Researcher: This site mixes greasy side chains with acidic and amide groups, so a binder has to cover the former without stranding the latter. The target is an EndoU domain-containing protein from Moraxella bovoculi, possibly just one domain of it.

Target: MSSHIFYLFPEDWSDEKIINATIQVGNTRSIATRPRDNATLHQFQIDGINIEVIKIGDNVTSSYPCGNNCTSLEDFIK

Starting nanobody: DVQLVESGGGLVQPGGSLRLSCAASESLSSIDNIAWYRQGPGEQRELVAVIAPQGVKWYADSVKGRFTISRDNAKNMVYLLMSNLRPEDTAVYYCNRVREKPWGQGTQVTVSS

Predicted starting complex, target first:
Amino acid sequence: MSSHIFYLFPEDWSDEKIINATIQVGNTRSIATRPRDNATLHQFQIDGINIEVIKIGDNVTSSYPCGNNCTSLEDFIK
Amino acid sequence: DVQLVESGGGLVQPGGSLRLSCAASESLSSIDNIAWYRQGPGEQRELVAVIAPQGVKWYADSVKGRFTISRDNAKNMVYLLMSNLRPEDTAVYYCNRVREKPWGQGTQVTVSS
């Protein structure tokens, strides 16, 4: 079973798989930087799942499967 | 496979600090994400912090702001700096690639007055 902190990911993904996917997405080039806190937005598909990661510096602050509702550049930078 | 050996545990008072070390038998620069895990008495092993070769980091909510993972590729070392320690941080700490096995012996951290 997935950890409670990763409950939005597929149930057959282990915590290790979720973390490795999160890190992989966070290593992609950011698509936007938020002016108020310099957070960076990253989006990438892993095993058919669209994943969105937000970082501040090198630290991941958010990771979730966004499907067809990933944050747009315009919404992120507001 | 890469051998990872934990050290640096000990007895510390609440609010104290410790730095754990994870020594790799092979170069860290070419390998996967490295994590610290911990297992408290009667508990399941849990992920605590992860660091990628490129420096991206992830922390469990229970340790954010108190623990810092770092990596020294020249020395083949990964560190976990633990600050503001609490009794609930008492556990055997393991470093490993982000996968399930094999596990080292770990290093015991005990936070008690």

Modeller: Every structure and effect here is predicted, and none is measured. Numbering runs sequentially along each chain, not by an antibody scheme. Each variant is compared with the parent, the best design so far.

Researcher: The binder's Leu28, in CDR1, makes no steady target contact. Assume Leu28Ile is introduced. Is binding predicted to drop?

Modeller: No, it's predicted to stay level. Isoleucine makes no steady contact either, so the parent stays.

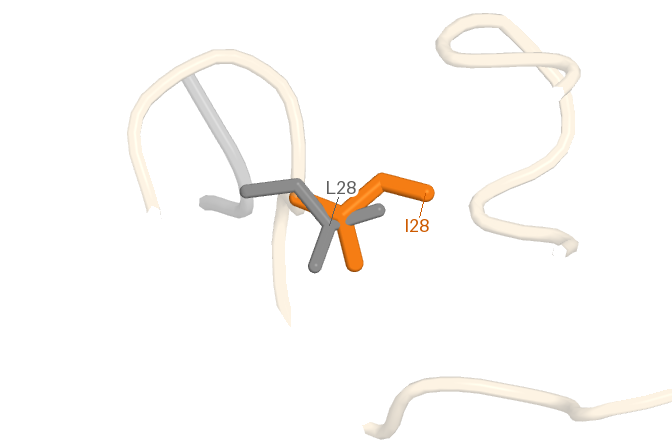
Leu28Ile, with no target residue near enough to draw; close-ups show old side chains gray, new ones orange and target residues blue. The close-ups each come from a single predicted structure, whose polar contacts are dashed; a bond that most other predictions lack is treated as absent in the text.

Researcher: Gly55 in CDR2 grazes target Asp58, and Val98 in CDR3 rests on target Glu16, Ile19 and Asn20. Would Gly55His with Val98His be a step backward?

Modeller: Yes, predicted binding worsens greatly, and no reliable pose emerges. Either ring might crowd the interface, but their effects can't be separated.

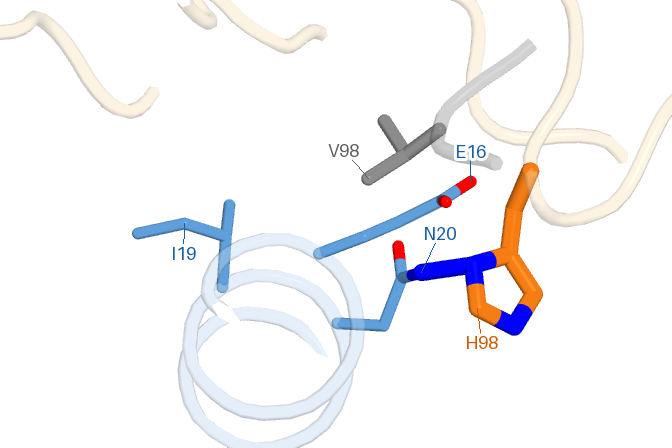
Val98His beside target Glu16, Ile19 and Asn20.

Researcher: Lys57 in CDR2 forms backbone hydrogen bonds with target Asp58 and Val60, plus a salt bridge to Asp58. Is Lys57Gln favourable or unfavourable?

Modeller: Strongly unfavourable, as modelled. The backbone bonds survive, but neutral glutamine cannot form the salt bridge. Losing positive charge near that acid may contribute.

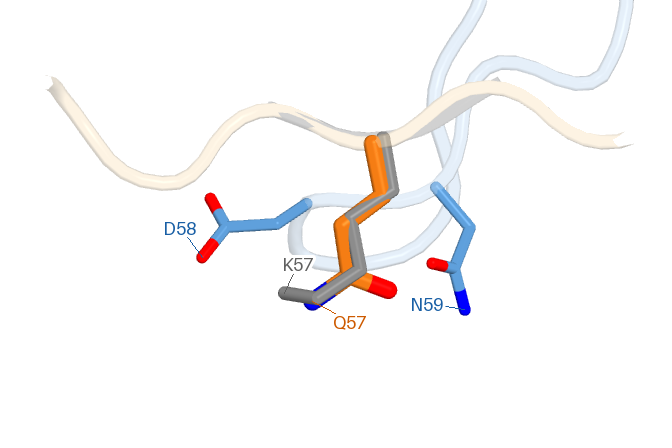
Lys57Gln beside target Asp58 and Asn59.

Researcher: Trp58 in CDR2 lies against target Ile5, Phe6, Ile19 and Val60. With Trp58Tyr, is binding predicted to drop?

Modeller: Yes, sharply, and the pose becomes uncertain. Tyrosine's smaller, hydroxyl-bearing ring probably covers this hydrophobic patch less well.

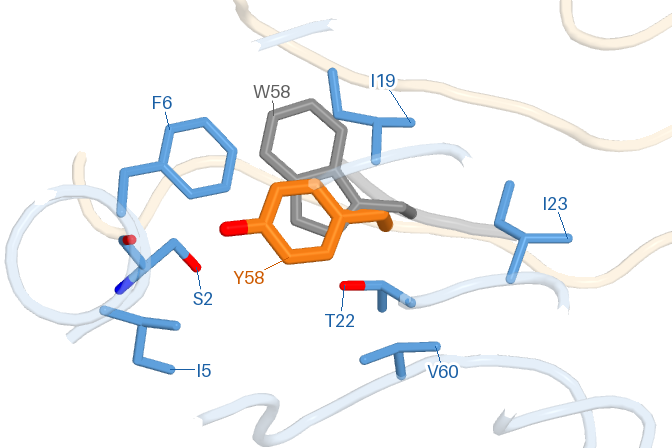
Trp58Tyr among target residues including Ile5, Phe6, Ile19 and Val60.

Researcher: Would Val98Met alone, at the contact with target Glu16, Ile19 and Asn20, be a step backward?

Modeller: No, a predicted step forward, and it becomes the parent. Methionine touches the same residues, but its longer, flexible, nonpolar chain may fit them more closely.

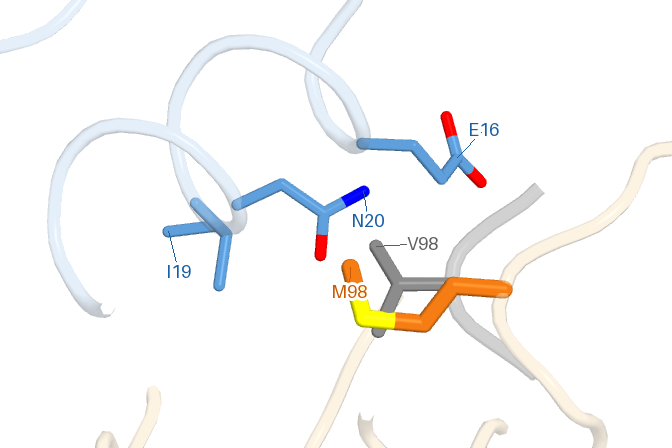
Val98Met beside target Glu16, Ile19 and Asn20.

Researcher: In CDR2, Ala52 brushes target Ile23 and Asn27, while Gln54 leans on Asn27 and hydrogen-bonds to it. How do Ala52Phe and Gln54Trp fare together?

Modeller: Very unfavourably in the prediction, with no dependable pose. The added bulk may not fit against the target helix, though neither edit is isolated.

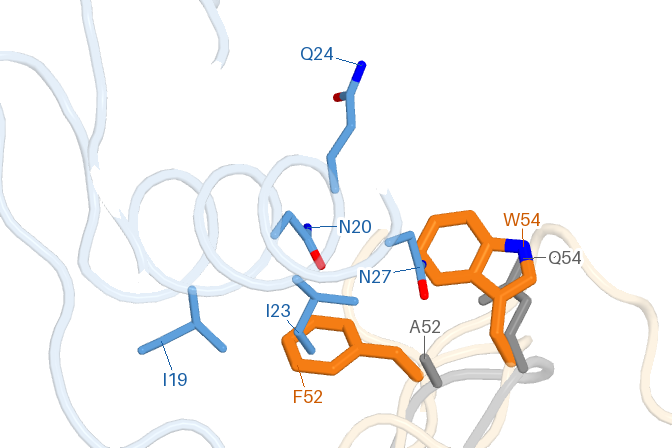
Gln54Trp and Ala52Phe overlaid on the parent's pose, near target Ile23 and Asn27.

Researcher: Tyr59 in CDR2 skims target Asn59, and Met98 covers target Glu16, Ile19 and Asn20. Assume Tyr59Ile and Met98Gln. Does predicted binding drop?

Modeller: Yes, steeply. Ile59 has no steady contact. Gln98 hydrogen-bonds to Asn20 but leaves Glu16 and Ile19, and the binder's Asn33 and Val50 slip off target Ile23. The new bond may not repay the lost packing, though either edit could be responsible.

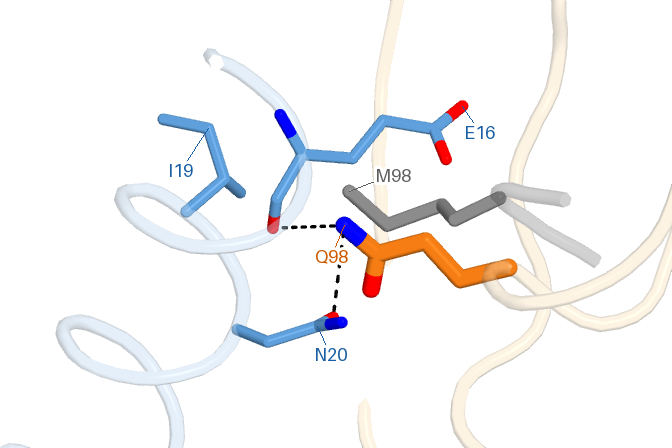
Met98Gln beside target Glu16, Ile19 and Asn20.

Researcher: Gly55 grazes target Asp58, and its neighbour Val56 sits on target Ile23 and Lys55. Would Gly55Ala with Val56Ala set the binder back?

Modeller: Yes, a long way by prediction, leaving no trustworthy pose. Trimming valine may uncover Ile23, or the turn may need glycine's backbone freedom.

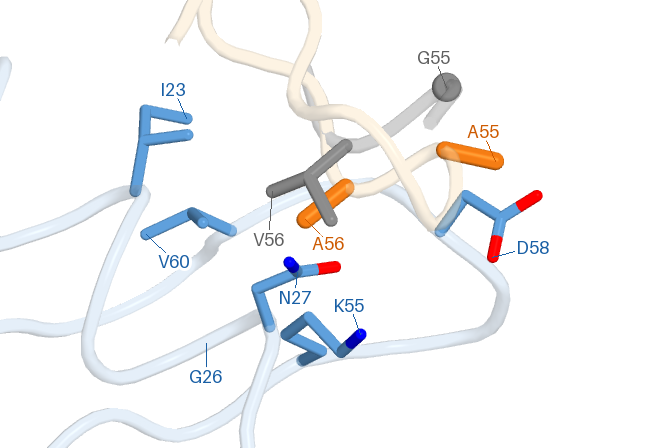
Val56Ala and Gly55Ala near target Ile23, Lys55 and Asp58.

Researcher: Asn33 in CDR1 hydrogen-bonds to target Asn20 and, like Val56, touches target Ile23. Are Asn33Ile and Val56His together favourable or unfavourable?

Modeller: Highly unfavourable, as computed, again without a settled pose. Isoleucine cannot make that side-chain hydrogen bond, and histidine puts a polar ring by Ile23. Either could explain it.

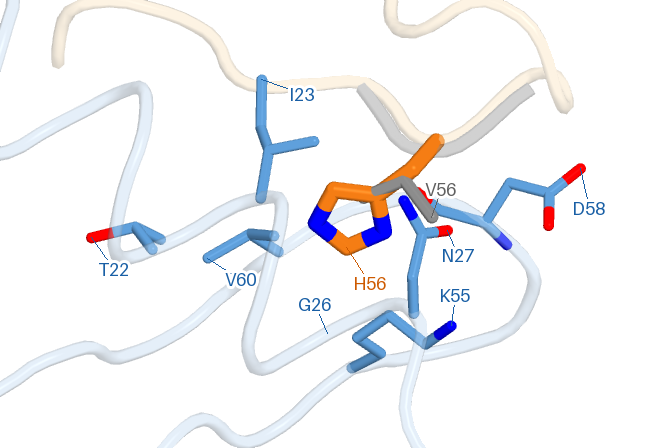
Val56His overlaid on the parent's pose, near target Ile23 and Lys55.

Researcher: Suppose Gly55Ala is paired with Tyr59Asp, changing the light contacts with target Asp58 and Asn59. Is binding expected to fall?

Modeller: Yes, heavily. Ala55 still grazes Asp58, but Asp59 has no steady contact, and the binder's Lys57 trades its salt bridge for contact with Asn59. An added acid may suit this acidic region poorly, though the glycine edit could also matter.

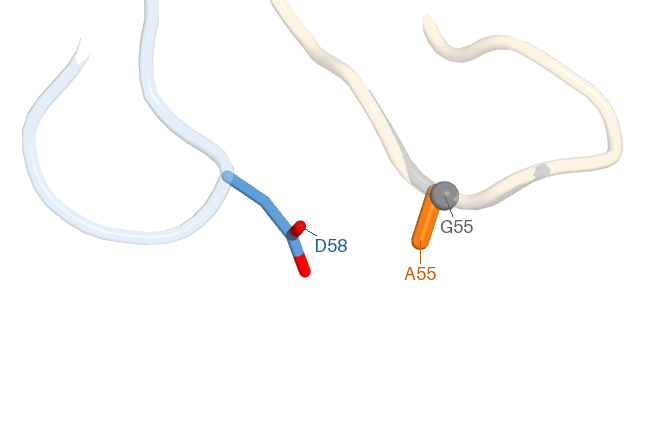
Gly55Ala beside target Asp58.

Researcher: Would Tyr59His alone, beside target Asn59, be a step backward?

Modeller: No, the prediction is more like standing still, so the parent stays. Histidine keeps the light contact. The binder's Lys57 again swaps its salt bridge for contact with Asn59, so losing that bridge cannot by itself explain the earlier drops.

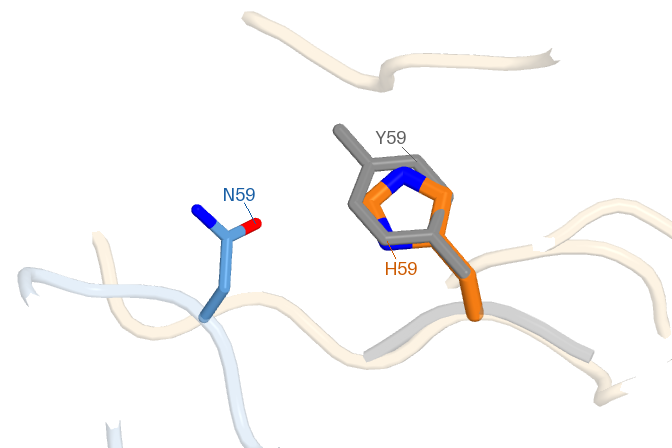
Tyr59His beside target Asn59.

Researcher: Ala52 brushes target Ile23 and Asn27, while Lys101 in CDR3 has no steady contact. Is Ala52Gly with Lys101Pro favourable or unfavourable?

Modeller: Favourable, as predicted, and both edits enter the parent. Gly52 brushes only Ile23, and Pro101 stays clear of the target. However, the binder's Val56 reaches Asn27, and its Arg99 gains packing and a salt bridge with target Glu16. Glycine may make room, or proline may steady CDR3.

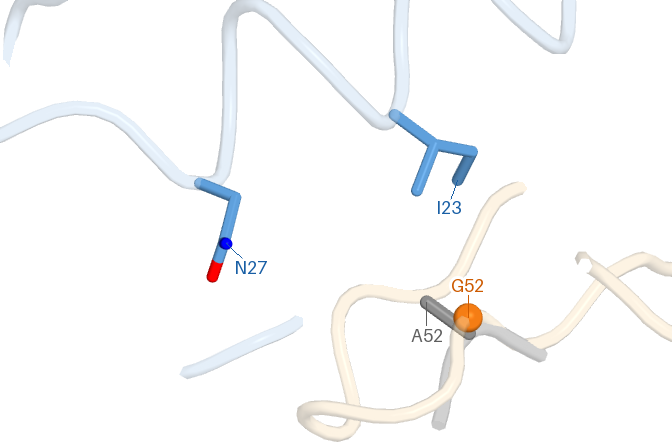
Ala52Gly beside target Ile23 and Asn27.

Researcher: Lys57 bonds to target Asp58 and Val60, and Tyr59 skims target Asn59. Assume Lys57Leu and Tyr59Glu. Is binding predicted to drop?

Modeller: Yes, severely, with no credible pose. Together they make the binder more negative near Asp58, a plausible cause, though their shares are unknown.

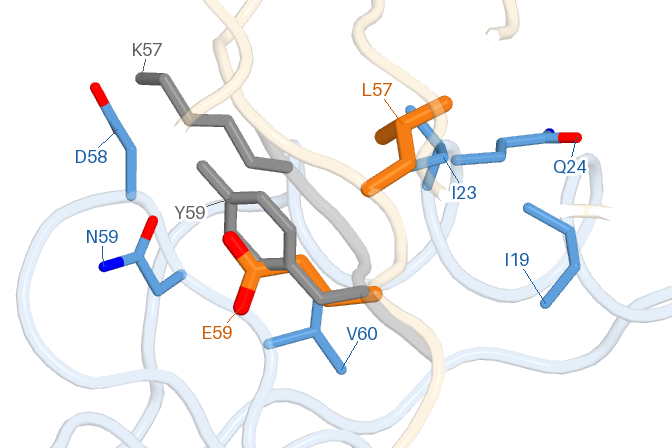
Lys57Leu and Tyr59Glu overlaid on the parent's pose, near target Asp58, Asn59 and Val60.

Researcher: Pro53 in CDR2 has no steady contact, and Arg99 has its salt bridge to target Glu16. Would Pro53Leu with Arg99Asn be a step backward?

Modeller: No, predicted binding improves, making this the parent. Leu53 stays off the target, and Asn99 lies against Glu16 without the bridge. The binder's framework Leu47 gains contact with target Asp15 and Glu16, while Val56 leaves Asn27. The binder may seat better, but neither edit can claim the credit alone.

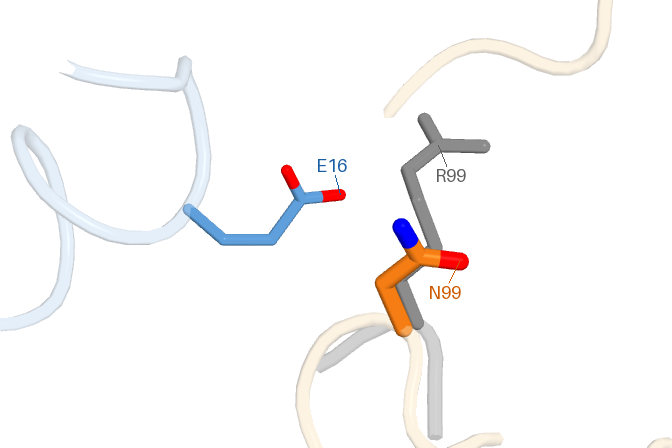
Arg99Asn beside target Glu16.

Researcher: Trp58 now rests on target Phe6 and Ile19. Is Trp58Leu favourable or unfavourable?

Modeller: Unfavourable in the model. Leucine only grazes Phe6 and Val60. The binder's Asn99 gains a hydrogen bond to Glu16, but Leu47 loses Asp15 and Glu16, and Met98 loses Asn20. As with tyrosine, a smaller side chain seems unable to replace the broad indole.

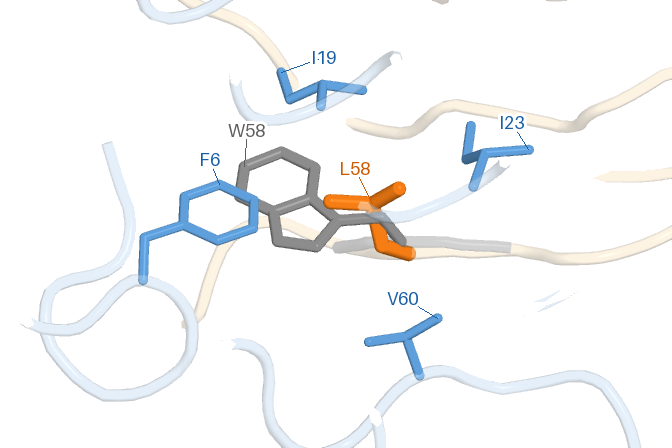
Trp58Leu among target Phe6, Ile19, Ile23 and Val60.

Researcher: Met98 lies on target Glu16, Ile19 and Asn20. With Met98Phe, is binding predicted to drop?

Modeller: Yes, it is. Phenylalanine keeps those partners, but the binder's Asn33 loses target Ile23 and its Leu47 loses target Asp15. The rigid ring may nudge the binder out of place where methionine can bend.

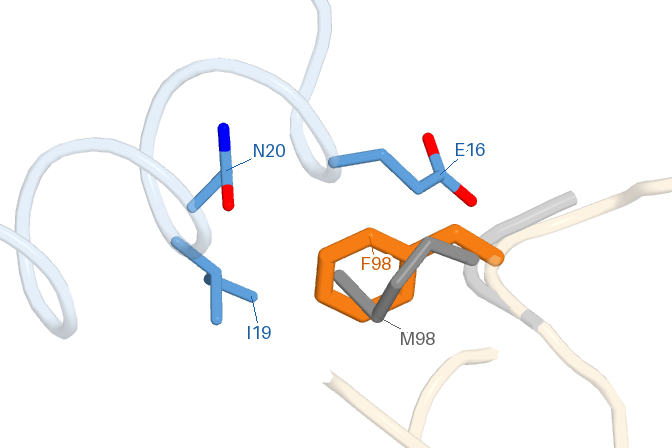
Met98Phe beside target Glu16, Ile19 and Asn20.

Researcher: Tyr59 skims target Asn59, and Asn99 touches target Glu16. Would Tyr59Pro with Asn99Ser be a step backward?

Modeller: Yes, predicted binding worsens. Pro59 makes a backbone hydrogen bond with target Met1, Ser99 hydrogen-bonds to Glu16, and Val56 regains Asn27. But Leu47 leaves Asp15 and Glu16, and Lys57 packs against Asp58 and Asn59 without its salt bridge. The new bonds apparently don't offset the rearrangement, whichever edit drives it.

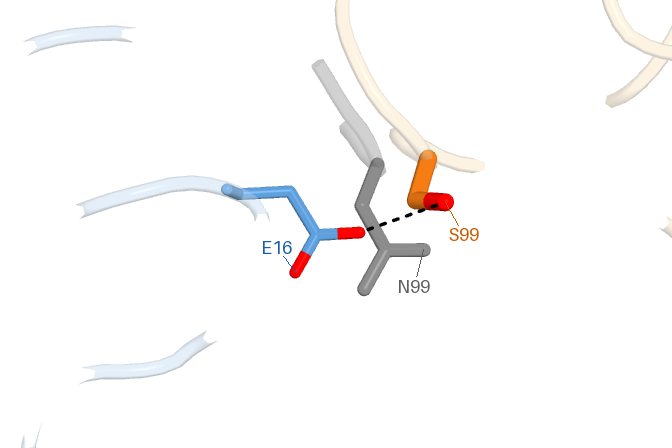
Asn99Ser beside target Glu16.

Researcher: Which design comes out best overall?

Modeller: The one carrying Ala52Gly, Pro53Leu, Val98Met, Arg99Asn and Lys101Pro. It has a confidently modelled interface and is predicted to bind far better than the start.

Final design: DVQLVESGGGLVQPGGSLRLSCAASESLSSIDNIAWYRQGPGEQRELVAVIGLQGVKWYADSVKGRFTISRDNAKNMVYLLMSNLRPEDTAVYYCNRMNEPPWGQGTQVTVSS

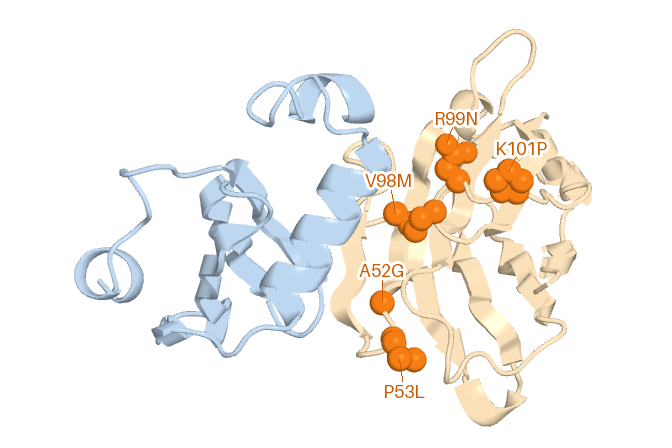
The final complex, target pale blue and binder pale orange, with side chains that differ from the start as orange spheres.

Researcher: What does this target want from a binder?

Modeller: The predictions favor nonpolar cover for the target's Phe6, Ile19 and Ile23. Tryptophan at binder position 58 and flexible methionine at 98 have the clearest support, with Leu47, Val50 and Val56 packing alongside. They also favor lysine at 57, whose backbone pairs with target Asp58 and Val60. Around this core, the binder's Asn33 and Tyr37 hydrogen-bond to target Asn20 and Glu16, and its Gln54 rests on target Asn27. Position 99 needs no positive charge in the best design, and 59 tolerates histidine.

Avoid shrinking Trp58, replacing Lys57 with glutamine or putting a rigid ring at 98. On weaker evidence from paired edits, also avoid bulk at 52 and 54, changes to Gly55 and Val56, acids at 59, and trading packing for an extra hydrogen bond.